The target is a lipoprotein from Acinetobacter, and the sequence shown may be one domain of it; the binder is a nanobody.

Target sequence: MKKLIFAGLCLSLSTLACAGAKESLVGKRLVLDLPDTECAGLSFAKNGKDAAMYAEMGQCQDPLPLRVKWLDDKTFILIEKVRTNNISPPRSYLYKVQSVNQHYVKLTQIWTGWGDSKDDTLGYYFK

Starting binder sequence: DVQLQASGGGSVQAGGSLRLSCVASQNIDIFLSMGWYRQVPGSQRERVALISRSGKYYAGSVEGRFTISRDNAKNSIYLQMNNLKPEDSAVYYCRAFAPRIYWGQGTQVTVSS

Predicted complex (target, then binder):
Amino acid sequence: MKKLIFAGLCLSLSTLACAGAKESLVGKRLVLDLPDTECAGLSFAKNGKDAAMYAEMGQCQDPLPLRVKWLDDKTFILIEKVRTNNISPPRSYLYKVQSVNQHYVKLTQIWTGWGDSKDDTLGYYFK
Amino acid sequence: DVQLQASGGGSVQAGGSLRLSCVASQNIDIFLSMGWYRQVPGSQRERVALISRSGKYYAGSVEGRFTISRDNAKNSIYLQMNNLKPEDSAVYYCRAFAPRIYWGQGTQVTVSS
Repeated sequence: MKKLIFAGLCLSLSTLACAGAKESLVGKRLVLDLPDTECAGLSFAKNGKDAAMYAEMGQCQDPLPLRVKWLDDKTFILIEKVRTNNISPPRSYLYKVQSVNQHYVKLTQIWTGWGDSKDDTLGYYFK
Repeated sequence: DVQLQASGGGSVQAGGSLRLSCVASQNIDIFLSMGWYRQVPGSQRERVALISRSGKYYAGSVEGRFTISRDNAKNSIYLQMNNLKPEDSAVYYCRAFAPRIYWGQGTQVTVSS
């Protein structure tokens, strides 16, 4: 009788360690899955400490440089590296990995602005 | 919560000018880009002009006639539309990208020949 594999894919291999979400993203370039956003997305350096945010238009060649801090396997914060003023702290972007596979990742940006708002989940292709 | 309020639409004769405004409820420095899209009934919404820290973008059909600008002190962007043509008639929408996407309510622009 064949075992059901869907819920226990890793369990079909006696010593296989499943890759975590952080490991799946480190060293990768994510391209936002939305129309008319071109190169927009994120990149994570292999050093696990640097990242970049790409926006539409010419920012493909000049992405926003960020440092990344992983709070746990699925939660990270991106923090602005380039000083833009002497008054406010650097901008930051809080994310949770909702799902990831070999081709696609869903990230939820946690609302950190004023007032109550919903978090926003967006999909990305690996490049 | 982020809200975008677009205004400045109206009716004008061909060759005339209009200035659209979009005011954000938050400091616009949080956005990676802001801009204007337009939609004619039965068509997809199309990009008209964008502004970011890296520069400005214009659709080919409006380049040289439209100018996008930003005023951080007023949390606003503007679209100055000169030498308007009947083909520019549409509902114009303000958009902000952060990578969250925020849309304003549309403002109607009608250009009569």

Every structure, contact and effect on binding described here is a product of computation, and nothing has been measured. Residues are numbered sequentially along each chain shown.

Q: The starting design is the first baseline. One candidate combines Ser52Ala, in CDR2, with Arg95Gln, in CDR3. Ser52 has no steady contact with the target, while Arg95 forms a salt bridge with the target's Glu56. What does losing that charge do?

A: Very little: the candidate scores level with the baseline, which stays as it is. The modelled pose shifts. Ala52 now packs on the target's Gln59, and Gln95 finds no steady partner. Neutral glutamine cannot keep the salt bridge, but small gains elsewhere, such as binder Asn27 packing on target Ile87, may compensate.

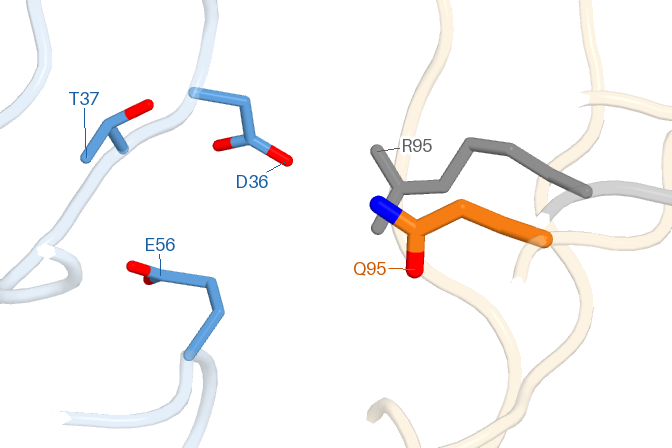
Close-up of Arg95Gln with the target's Asp36, Thr37 and Glu56; the old side chain is gray, the new one orange and the target's residues blue. In every panel, a dashed line is a polar contact in that particular model; the discussion ignores those that don't recur across predictions.

Q: Next come Arg53Tyr in CDR2 and Phe97Asp and Arg100Met in CDR3. Arg53 only grazes the target's Asp62 and Leu64. Phe97 packs on Leu32, Ala40 and Ala55, and Arg100 packs on Gln109 and Asp120 while its side chain hydrogen-bonds to the backbone of Lys118. Can the interface absorb all three?

A: The candidate is inferior by the score, and the baseline stands. The model finds no reliable placement for it, so no new contacts can be described. One plausible factor is Asp97, which puts a charge where an aromatic ring met apolar target residues, but the three mutations are not separated.

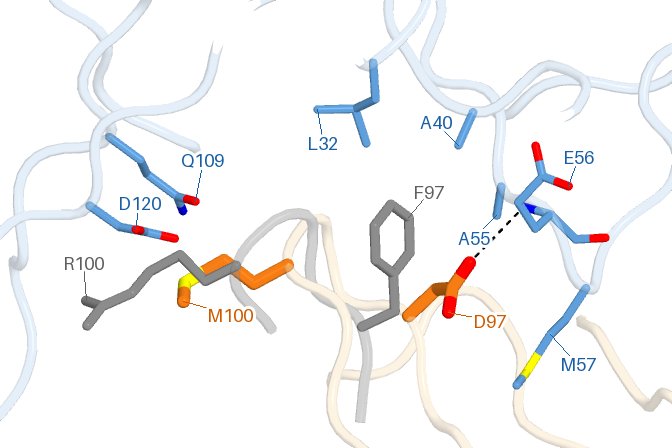
Close-up of Arg100Met and Phe97Asp with the target's Leu32, Ala40, Ala55, Glu56, Met57, Gln109 and Asp120.

Q: What if the mutations are Leu32Ile in CDR1 with Arg100Ile and Tyr102Leu in CDR3? Leu32 packs on the target's Met53 and Ala55, Arg100 has the contacts just described, and Tyr102 lightly touches Trp111.

A: Predicted affinity falls, and the baseline is kept. Again the computed pose is too uncertain to read contacts from. Isoleucine at 100 cannot supply arginine's positive charge beside the target's Asp120, which may contribute.

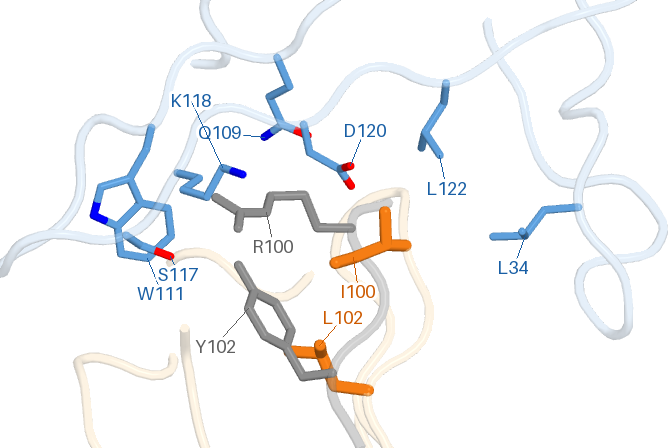
Close-up of Arg100Ile and Tyr102Leu with the target's Leu34, Gln109, Trp111, Ser117, Lys118, Asp120 and Leu122.

Q: Another candidate pairs Ile30Gln in CDR1 with Pro99Val in CDR3. Ile30 makes slight contact with the target's Arg91 and Tyr93; Pro99 packs on Met53. Does this pair do better?

A: The calculation disfavors it, and neither mutation is carried forward. No dependable pose emerges. Exchanging apolar Ile30 for polar glutamine may be part of the cost, though valine's share is unknown.

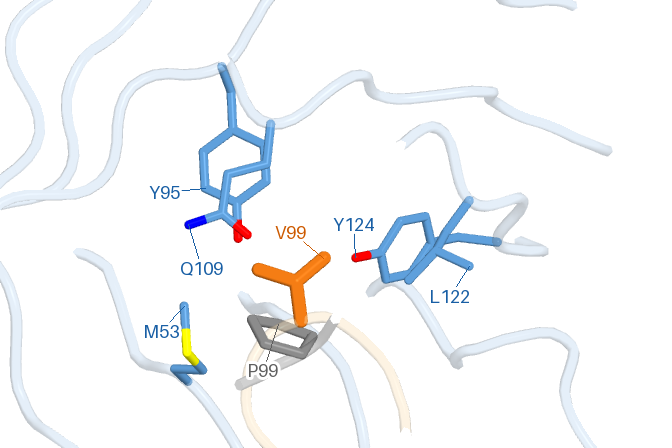
Close-up of Pro99Val with the target's Met53, Tyr95, Gln109, Leu122 and Tyr124.

Q: Arg53Asn, Phe97Gly and Pro99Ser are now tried together. In the baseline, Arg53 grazes Asp62 and Leu64, Phe97 packs on Leu32, Ala40 and Ala55, and Pro99 packs on Met53, all on the target. What follows?

A: This candidate scores below the baseline, which remains unchanged. The model cannot place it with confidence. Glycine removes the whole apolar side chain at 97, a likely loss, but the other two mutations could matter as well.

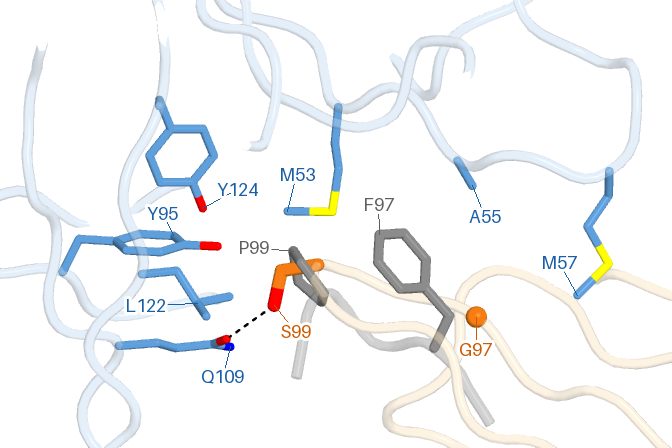
Close-up of Pro99Ser and Phe97Gly with the target's Met53, Ala55, Met57, Tyr95, Gln109, Leu122 and Tyr124.

Q: Gly55His, in CDR2, is combined with Phe97Leu, in CDR3. Gly55 has no steady contact, and Phe97 sits against the target's Leu32, Ala40 and Ala55. Is the trade worthwhile?

A: Yes, by the score: the candidate is superior, and His55 and Leu97 both enter the baseline. His55 packs on the target's Asp62, which Ser54 also reaches with a hydrogen bond. Leu97 packs on Thr37 instead, and Pro99 moves from Met53 to Leu32. A polar histidine beside an acidic residue is a reasonable source of gain, though the two mutations are not tested apart.

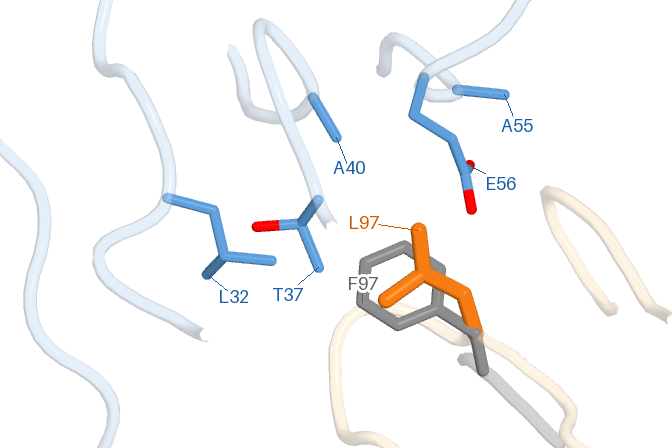
Close-up of Phe97Leu with the target's Leu32, Thr37, Ala40, Ala55 and Glu56.

Q: From this new baseline, Ala98Ile and Pro99Ala change neighboring CDR3 positions. Ala98 lightly touches the target's Gln109, and Pro99 packs on Leu32. How does the loop respond?

A: Predicted affinity falls by a large margin, so the baseline is retained. The modelled complex is not well defined. Both new residues are apolar, like those they replace, and the contacts do not explain so large a drop.

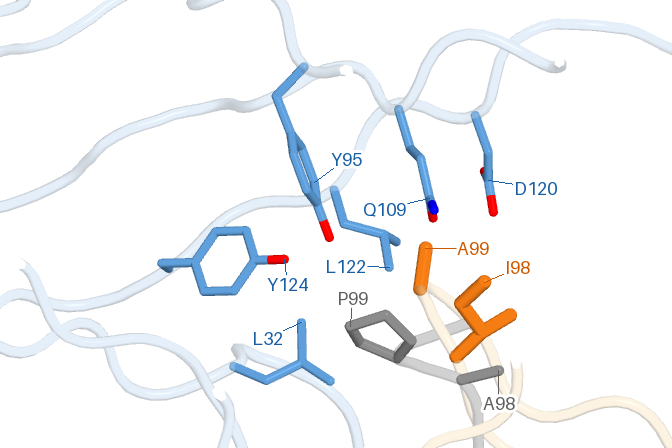
Close-up of Pro99Ala and Ala98Ile with the target's Leu32, Tyr95, Gln109, Asp120, Leu122 and Tyr124.

Q: Does adding Lys56Thr, in CDR2, to the same Ala98Ile and Pro99Ala change the picture? Lys56 has no steady contact with the target; the other two start from the contacts just given.

A: No. The candidate is again far inferior by the score, and the baseline holds. There is still no trustworthy pose. With no steady contact to lose, Lys56 is probably a minor player here.

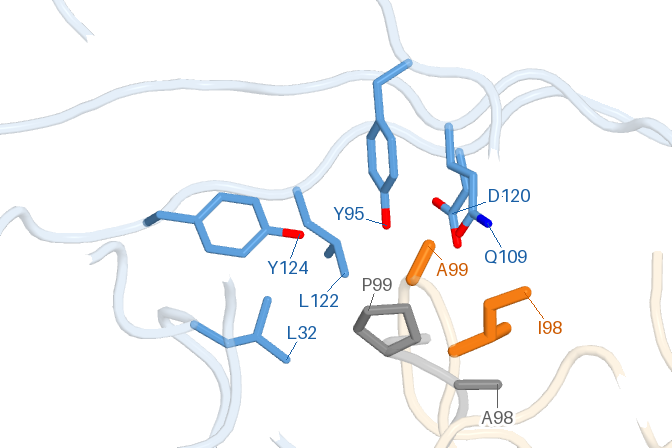
Close-up of Pro99Ala and Ala98Ile, in the candidate that also has Lys56Thr, with the target's Leu32, Tyr95, Gln109, Asp120, Leu122 and Tyr124.

Q: Three CDR1 mutations come next: Asp29Ser, Leu32Asp and Ser33Asp. Asp29 touches the target's Asn85 and Arg91 lightly, Leu32 packs on Met53 and Ala55, and Ser33 hydrogen-bonds to Glu56. Are they tolerated?

A: The calculation strongly disfavors them, and all three are dropped. The predicted placement is unreliable. Asp33 would bring a negative charge close to the target's Glu56, so repulsion is a fair suspicion, but the three effects are not resolved.

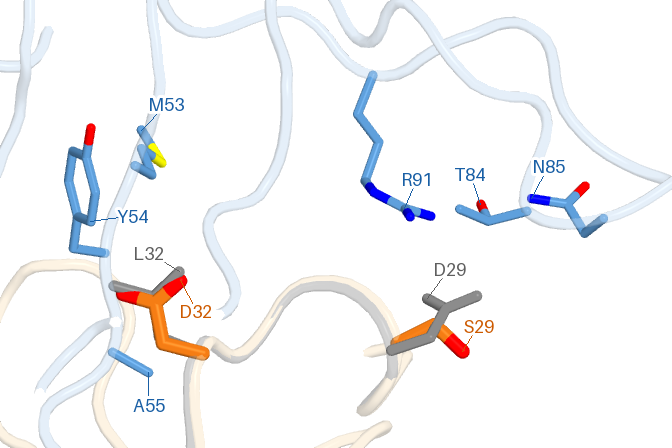
Close-up of Leu32Asp and Asp29Ser, with the candidate laid onto the earlier design's pose, and the target's Met53, Tyr54, Ala55, Thr84, Asn85 and Arg91.

Q: What of Arg53Lys in CDR2 with Pro99Ala in CDR3? Arg53 skims the target's Asp62, Pro63, Leu64 and Pro65, and Pro99 packs on Leu32.

A: The pair is expected to hurt badly, and the baseline is unchanged. The model offers no firm pose. Lysine preserves the positive charge at 53, so charge loss is not the answer, and the contacts leave the result unexplained.

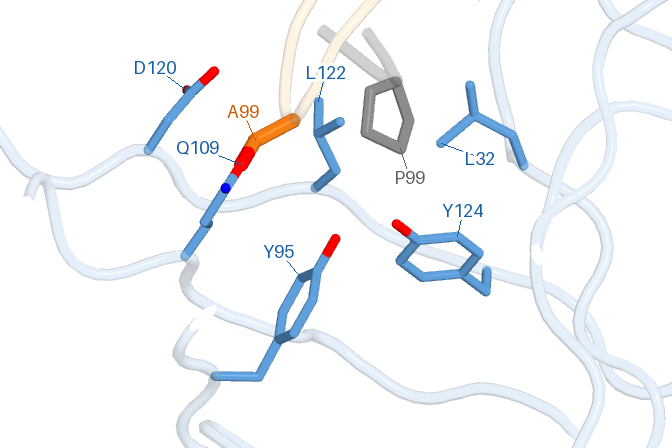
Close-up of Pro99Ala with the target's Leu32, Tyr95, Gln109, Asp120, Leu122 and Tyr124.

Q: The same Arg53Lys and Pro99Ala return, now with Leu97Phe. In the baseline, Leu97 packs on the target's Thr37. What does a ring at 97 do in this setting?

A: The candidate scores far above the baseline, and Lys53, Phe97 and Ala99 are all carried forward. The pose shifts: Phe97 packs on the target's Leu32, Met53 and Ala55, while Ala99 packs on Met53, Tyr93 and Gln109. Arg95 loses its salt bridge with Glu56, yet the score still climbs. Only residue 97 separates this candidate from the previous one, so phenylalanine makes the difference alongside Lys53 and Ala99, probably by filling an apolar site more fully than leucine.

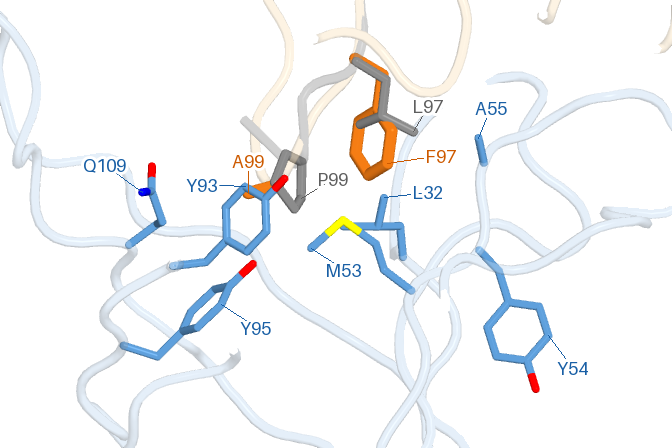
Close-up of Pro99Ala and Leu97Phe, with the old binder laid onto the new pose, and the target's Leu32, Met53, Tyr54, Ala55, Tyr93, Tyr95 and Gln109.

Q: Leu50Tyr and Tyr57Leu, in CDR2, join Phe97Asn, in CDR3. Leu50 packs on the target's Glu56 and Met57, Tyr57 on Met57 and Gly58, and Phe97 on Leu32, Met53 and Ala55. Can the two CDR2 side chains trade roles?

A: Not in this company: predicted affinity drops steeply, and the baseline stays. Tyr50 still packs on Glu56 and now Gly58, and Leu57 keeps Met57, but Asn97 only brushes Ala55. A small polar side chain is a poor substitute for phenylalanine among apolar residues, which may explain part of the loss.

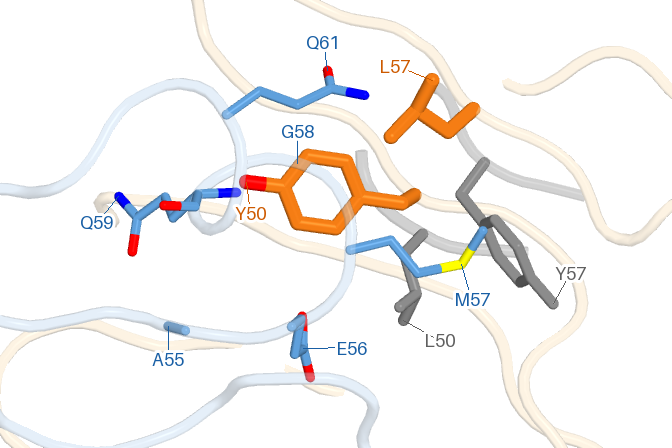
Close-up of Leu50Tyr and Tyr57Leu with the target's Ala55, Glu56, Met57, Gly58, Gln59 and Gln61.

Q: Lys53Asp is set beside two enlargements in CDR3, Ala98Tyr and Ala99Leu. Lys53 has no steady contact, Ala98 lightly touches the target's Met53 and Tyr93, and Ala99 packs on Met53, Tyr93 and Gln109. Is there room?

A: The candidate is far inferior by the score, and the baseline survives intact. Its pose cannot be trusted. Crowding from two larger neighbors is possible, but the charge reversal at 53 is tested at the same time.

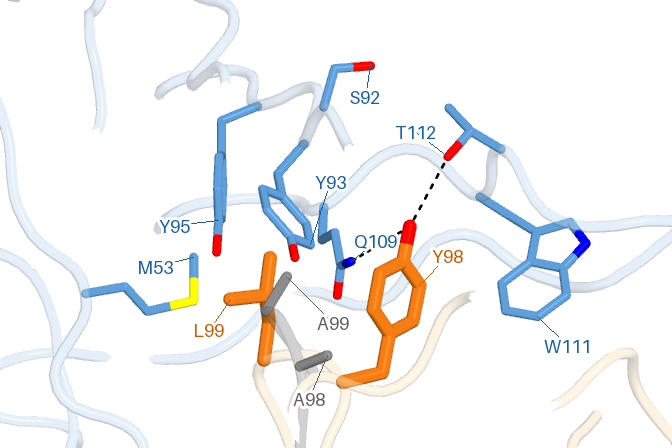
Close-up of Ala99Leu and Ala98Tyr with the target's Met53, Ser92, Tyr93, Tyr95, Gln109, Trp111 and Thr112.

Q: How does the baseline take His55Ser with Ala99Pro, which brings back the original proline? His55 packs on the target's Gln61 and hydrogen-bonds to Asp62; Ala99 packs on Met53, Tyr93 and Gln109.

A: It scores below the baseline, so His55 and Ala99 remain. Ser55 keeps both of histidine's contacts, and Pro99 keeps Met53 and Tyr93 but not Gln109. Farther away, Asp1 loses its hydrogen bonds to the target's Trp114 and Ser117. The loss may therefore reflect a small rearrangement more than either site alone.

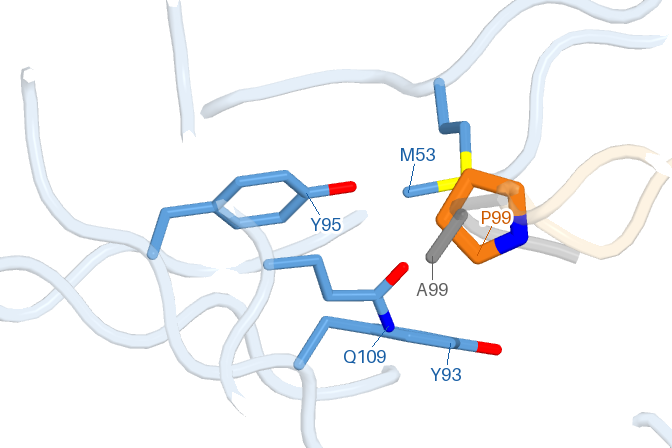
Close-up of Ala99Pro with the target's Met53, Tyr93, Tyr95 and Gln109.

Q: Asp29Asn and Ser33Gly, in CDR1, are tried with Leu50Phe, in CDR2. Asp29 has no steady contact, Ser33 packs on the target's Met57, and Leu50 packs on Glu56 and Met57. Does a larger apolar residue at 50 help?

A: This combination is heavily disfavored by the calculation, and the baseline is kept. No well-defined pose results. Phenylalanine may be too bulky for leucine's place, but the candidate cannot isolate that effect.

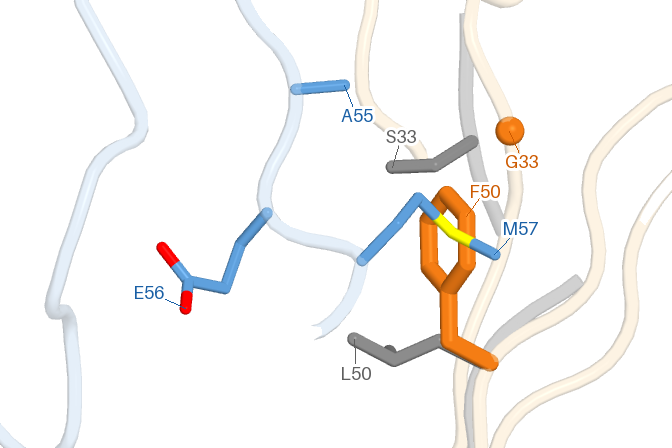
Close-up of Leu50Phe and Ser33Gly, with the candidate laid onto the earlier design's pose, and the target's Ala55, Glu56 and Met57.

Q: Tyr57Ile, in CDR2, and Arg100Lys, in CDR3, form the next pair. Tyr57 packs on the target's Met57 and Gly58. Arg100 packs on Asp120, and its side chain hydrogen-bonds to Gln109 and to the backbone of Gln109 and Lys118. Is a positive charge at 100 enough?

A: Predicted affinity falls sharply, and both original residues stay in the baseline. The computed placement is not dependable. Lysine keeps the charge but has fewer hydrogen-bonding groups than arginine, a possible reason, with Tyr57Ile as a rival explanation.

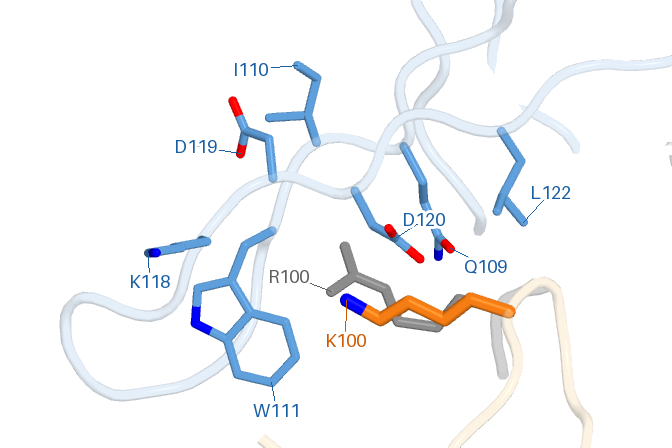
Close-up of Arg100Lys with the target's Gln109, Ile110, Trp111, Lys118, Asp119, Asp120 and Leu122.

Q: Lys56Thr and Ala98Ile reappear, this time with Phe97 and Ala99 already in the baseline. Lys56 lightly touches the target's Met57, and Ala98 lightly touches Met53 and Tyr93. Does the new setting matter?

A: It appears to: the candidate is superior by the score, and Thr56 and Ile98 join the baseline. Ile98 packs on the target's Arg91 and Tyr93, Arg100 gains packing on Trp111, and Thr56 touches Met57 as lightly as lysine did. The larger apolar side chain at 98 is the likelier contributor, though the mutations are not separated.

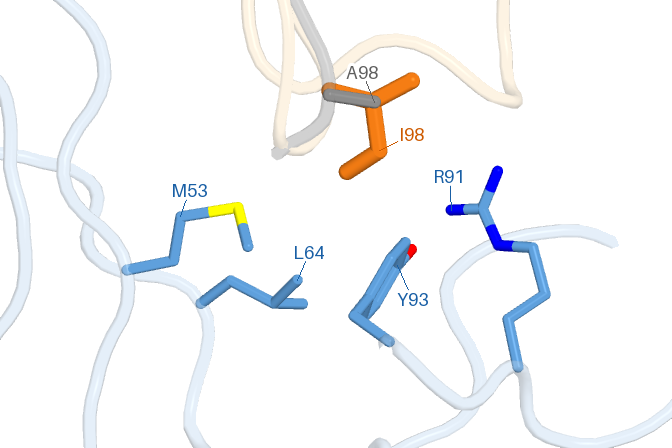
Close-up of Ala98Ile with the target's Met53, Leu64, Arg91 and Tyr93.

Q: What happens with Asn27Ser in CDR1 and Leu50Ile and Ser52Asp in CDR2? Asn27 packs on the target's Ile87, Leu50 on Glu56 and Met57, and Ser52 on Met57.

A: The candidate scores far below the baseline, which does not change. Ser27 still packs on Ile87, but Ile50 has no steady contact. The side chain of Asp52 hydrogen-bonds to the backbone of Gly58, while Arg47 loses its packing on Glu38 and Glu56. An added negative charge near an acidic part of the target may outweigh that new bond.

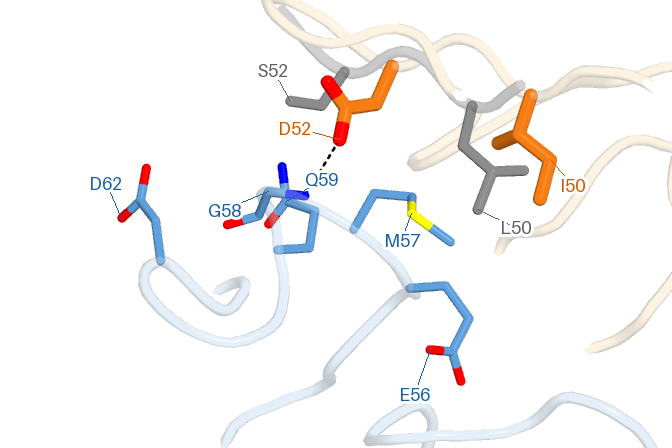
Close-up of Ser52Asp and Leu50Ile with the target's Glu56, Met57, Gly58, Gln59 and Asp62.

Q: Finally, Lys53Arg and His55Gly restore two starting residues in CDR2. The side chain of Lys53 hydrogen-bonds to the backbone of the target's Thr84; His55 packs on Gln61 and hydrogen-bonds to Asp62. Are the originals just as good here?

A: They are expected to hurt, and by a large margin, so Lys53 and His55 stay. Arg53 only skims Asp62, Leu64 and Thr84, and Gly55 barely meets Met57. Arg95 regains its salt bridge with Glu56, but this does not rescue the score. Glycine has no side chain with which to replace histidine's polar contacts, a likely part of the loss.

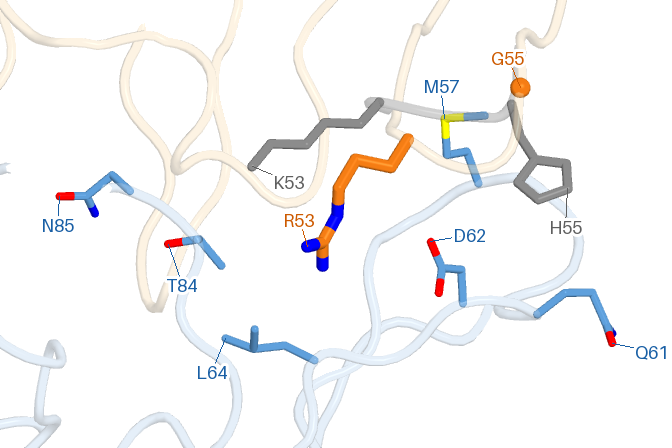
Close-up of Lys53Arg and His55Gly with the target's Met57, Gln61, Asp62, Leu64, Thr84 and Asn85.

Q: Which design is best overall?

A: The last baseline, which carries Lys53, His55, Thr56, Ile98 and Ala99 and has its original Phe97 back. It scores far above the start, and its interface is predicted with confidence.

Final binder sequence: DVQLQASGGGSVQAGGSLRLSCVASQNIDIFLSMGWYRQVPGSQRERVALISKSHTYYAGSVEGRFTISRDNAKNSIYLQMNNLKPEDSAVYYCRAFIARIYWGQGTQVTVSS

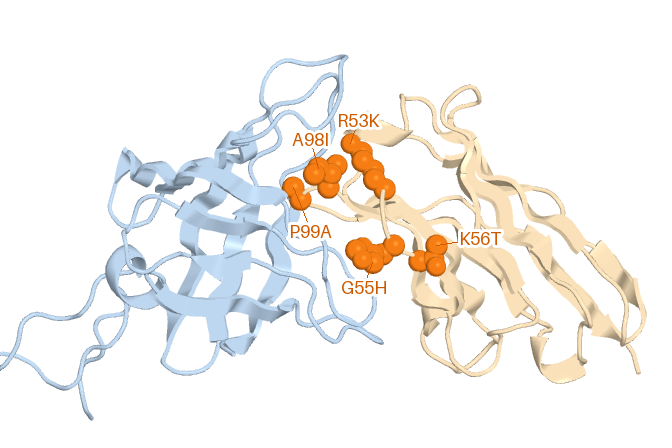
The whole final complex, with the target pale blue, the binder pale orange and the side chains that differ from the start shown as orange spheres.

Q: What does this target want from a binder?

A: The predictions favor a large apolar side chain at 97, against the target's Leu32, Met53 and Ala55. Phenylalanine is best supported; aspartate, glycine and asparagine all appear in losing candidates. Its neighbors depend on it: Ala99 fails beside Leu97 but succeeds beside Phe97, and Ile98 follows the same pattern, reaching Arg91 and Tyr93.

Around the target's acidic Asp36, Glu38, Glu56 and Asp62, polar or positive side chains suit best. Arg47, never varied, forms salt bridges with the first three in the final model, and His55 meets Asp62. Arg100 serves Asp120 and the backbone of Lys118; methionine, isoleucine and lysine there all lose, though always with other mutations. Leu50 and Tyr57 cover Met57, and no replacement at either is favored, with the same caveat.

What to avoid is new acid at the interface: aspartate at 32, 33, 52, 53 or 97 occurs only in losing candidates, never alone. Nor is every salt bridge essential, since the best design does without the one between Arg95 and Glu56.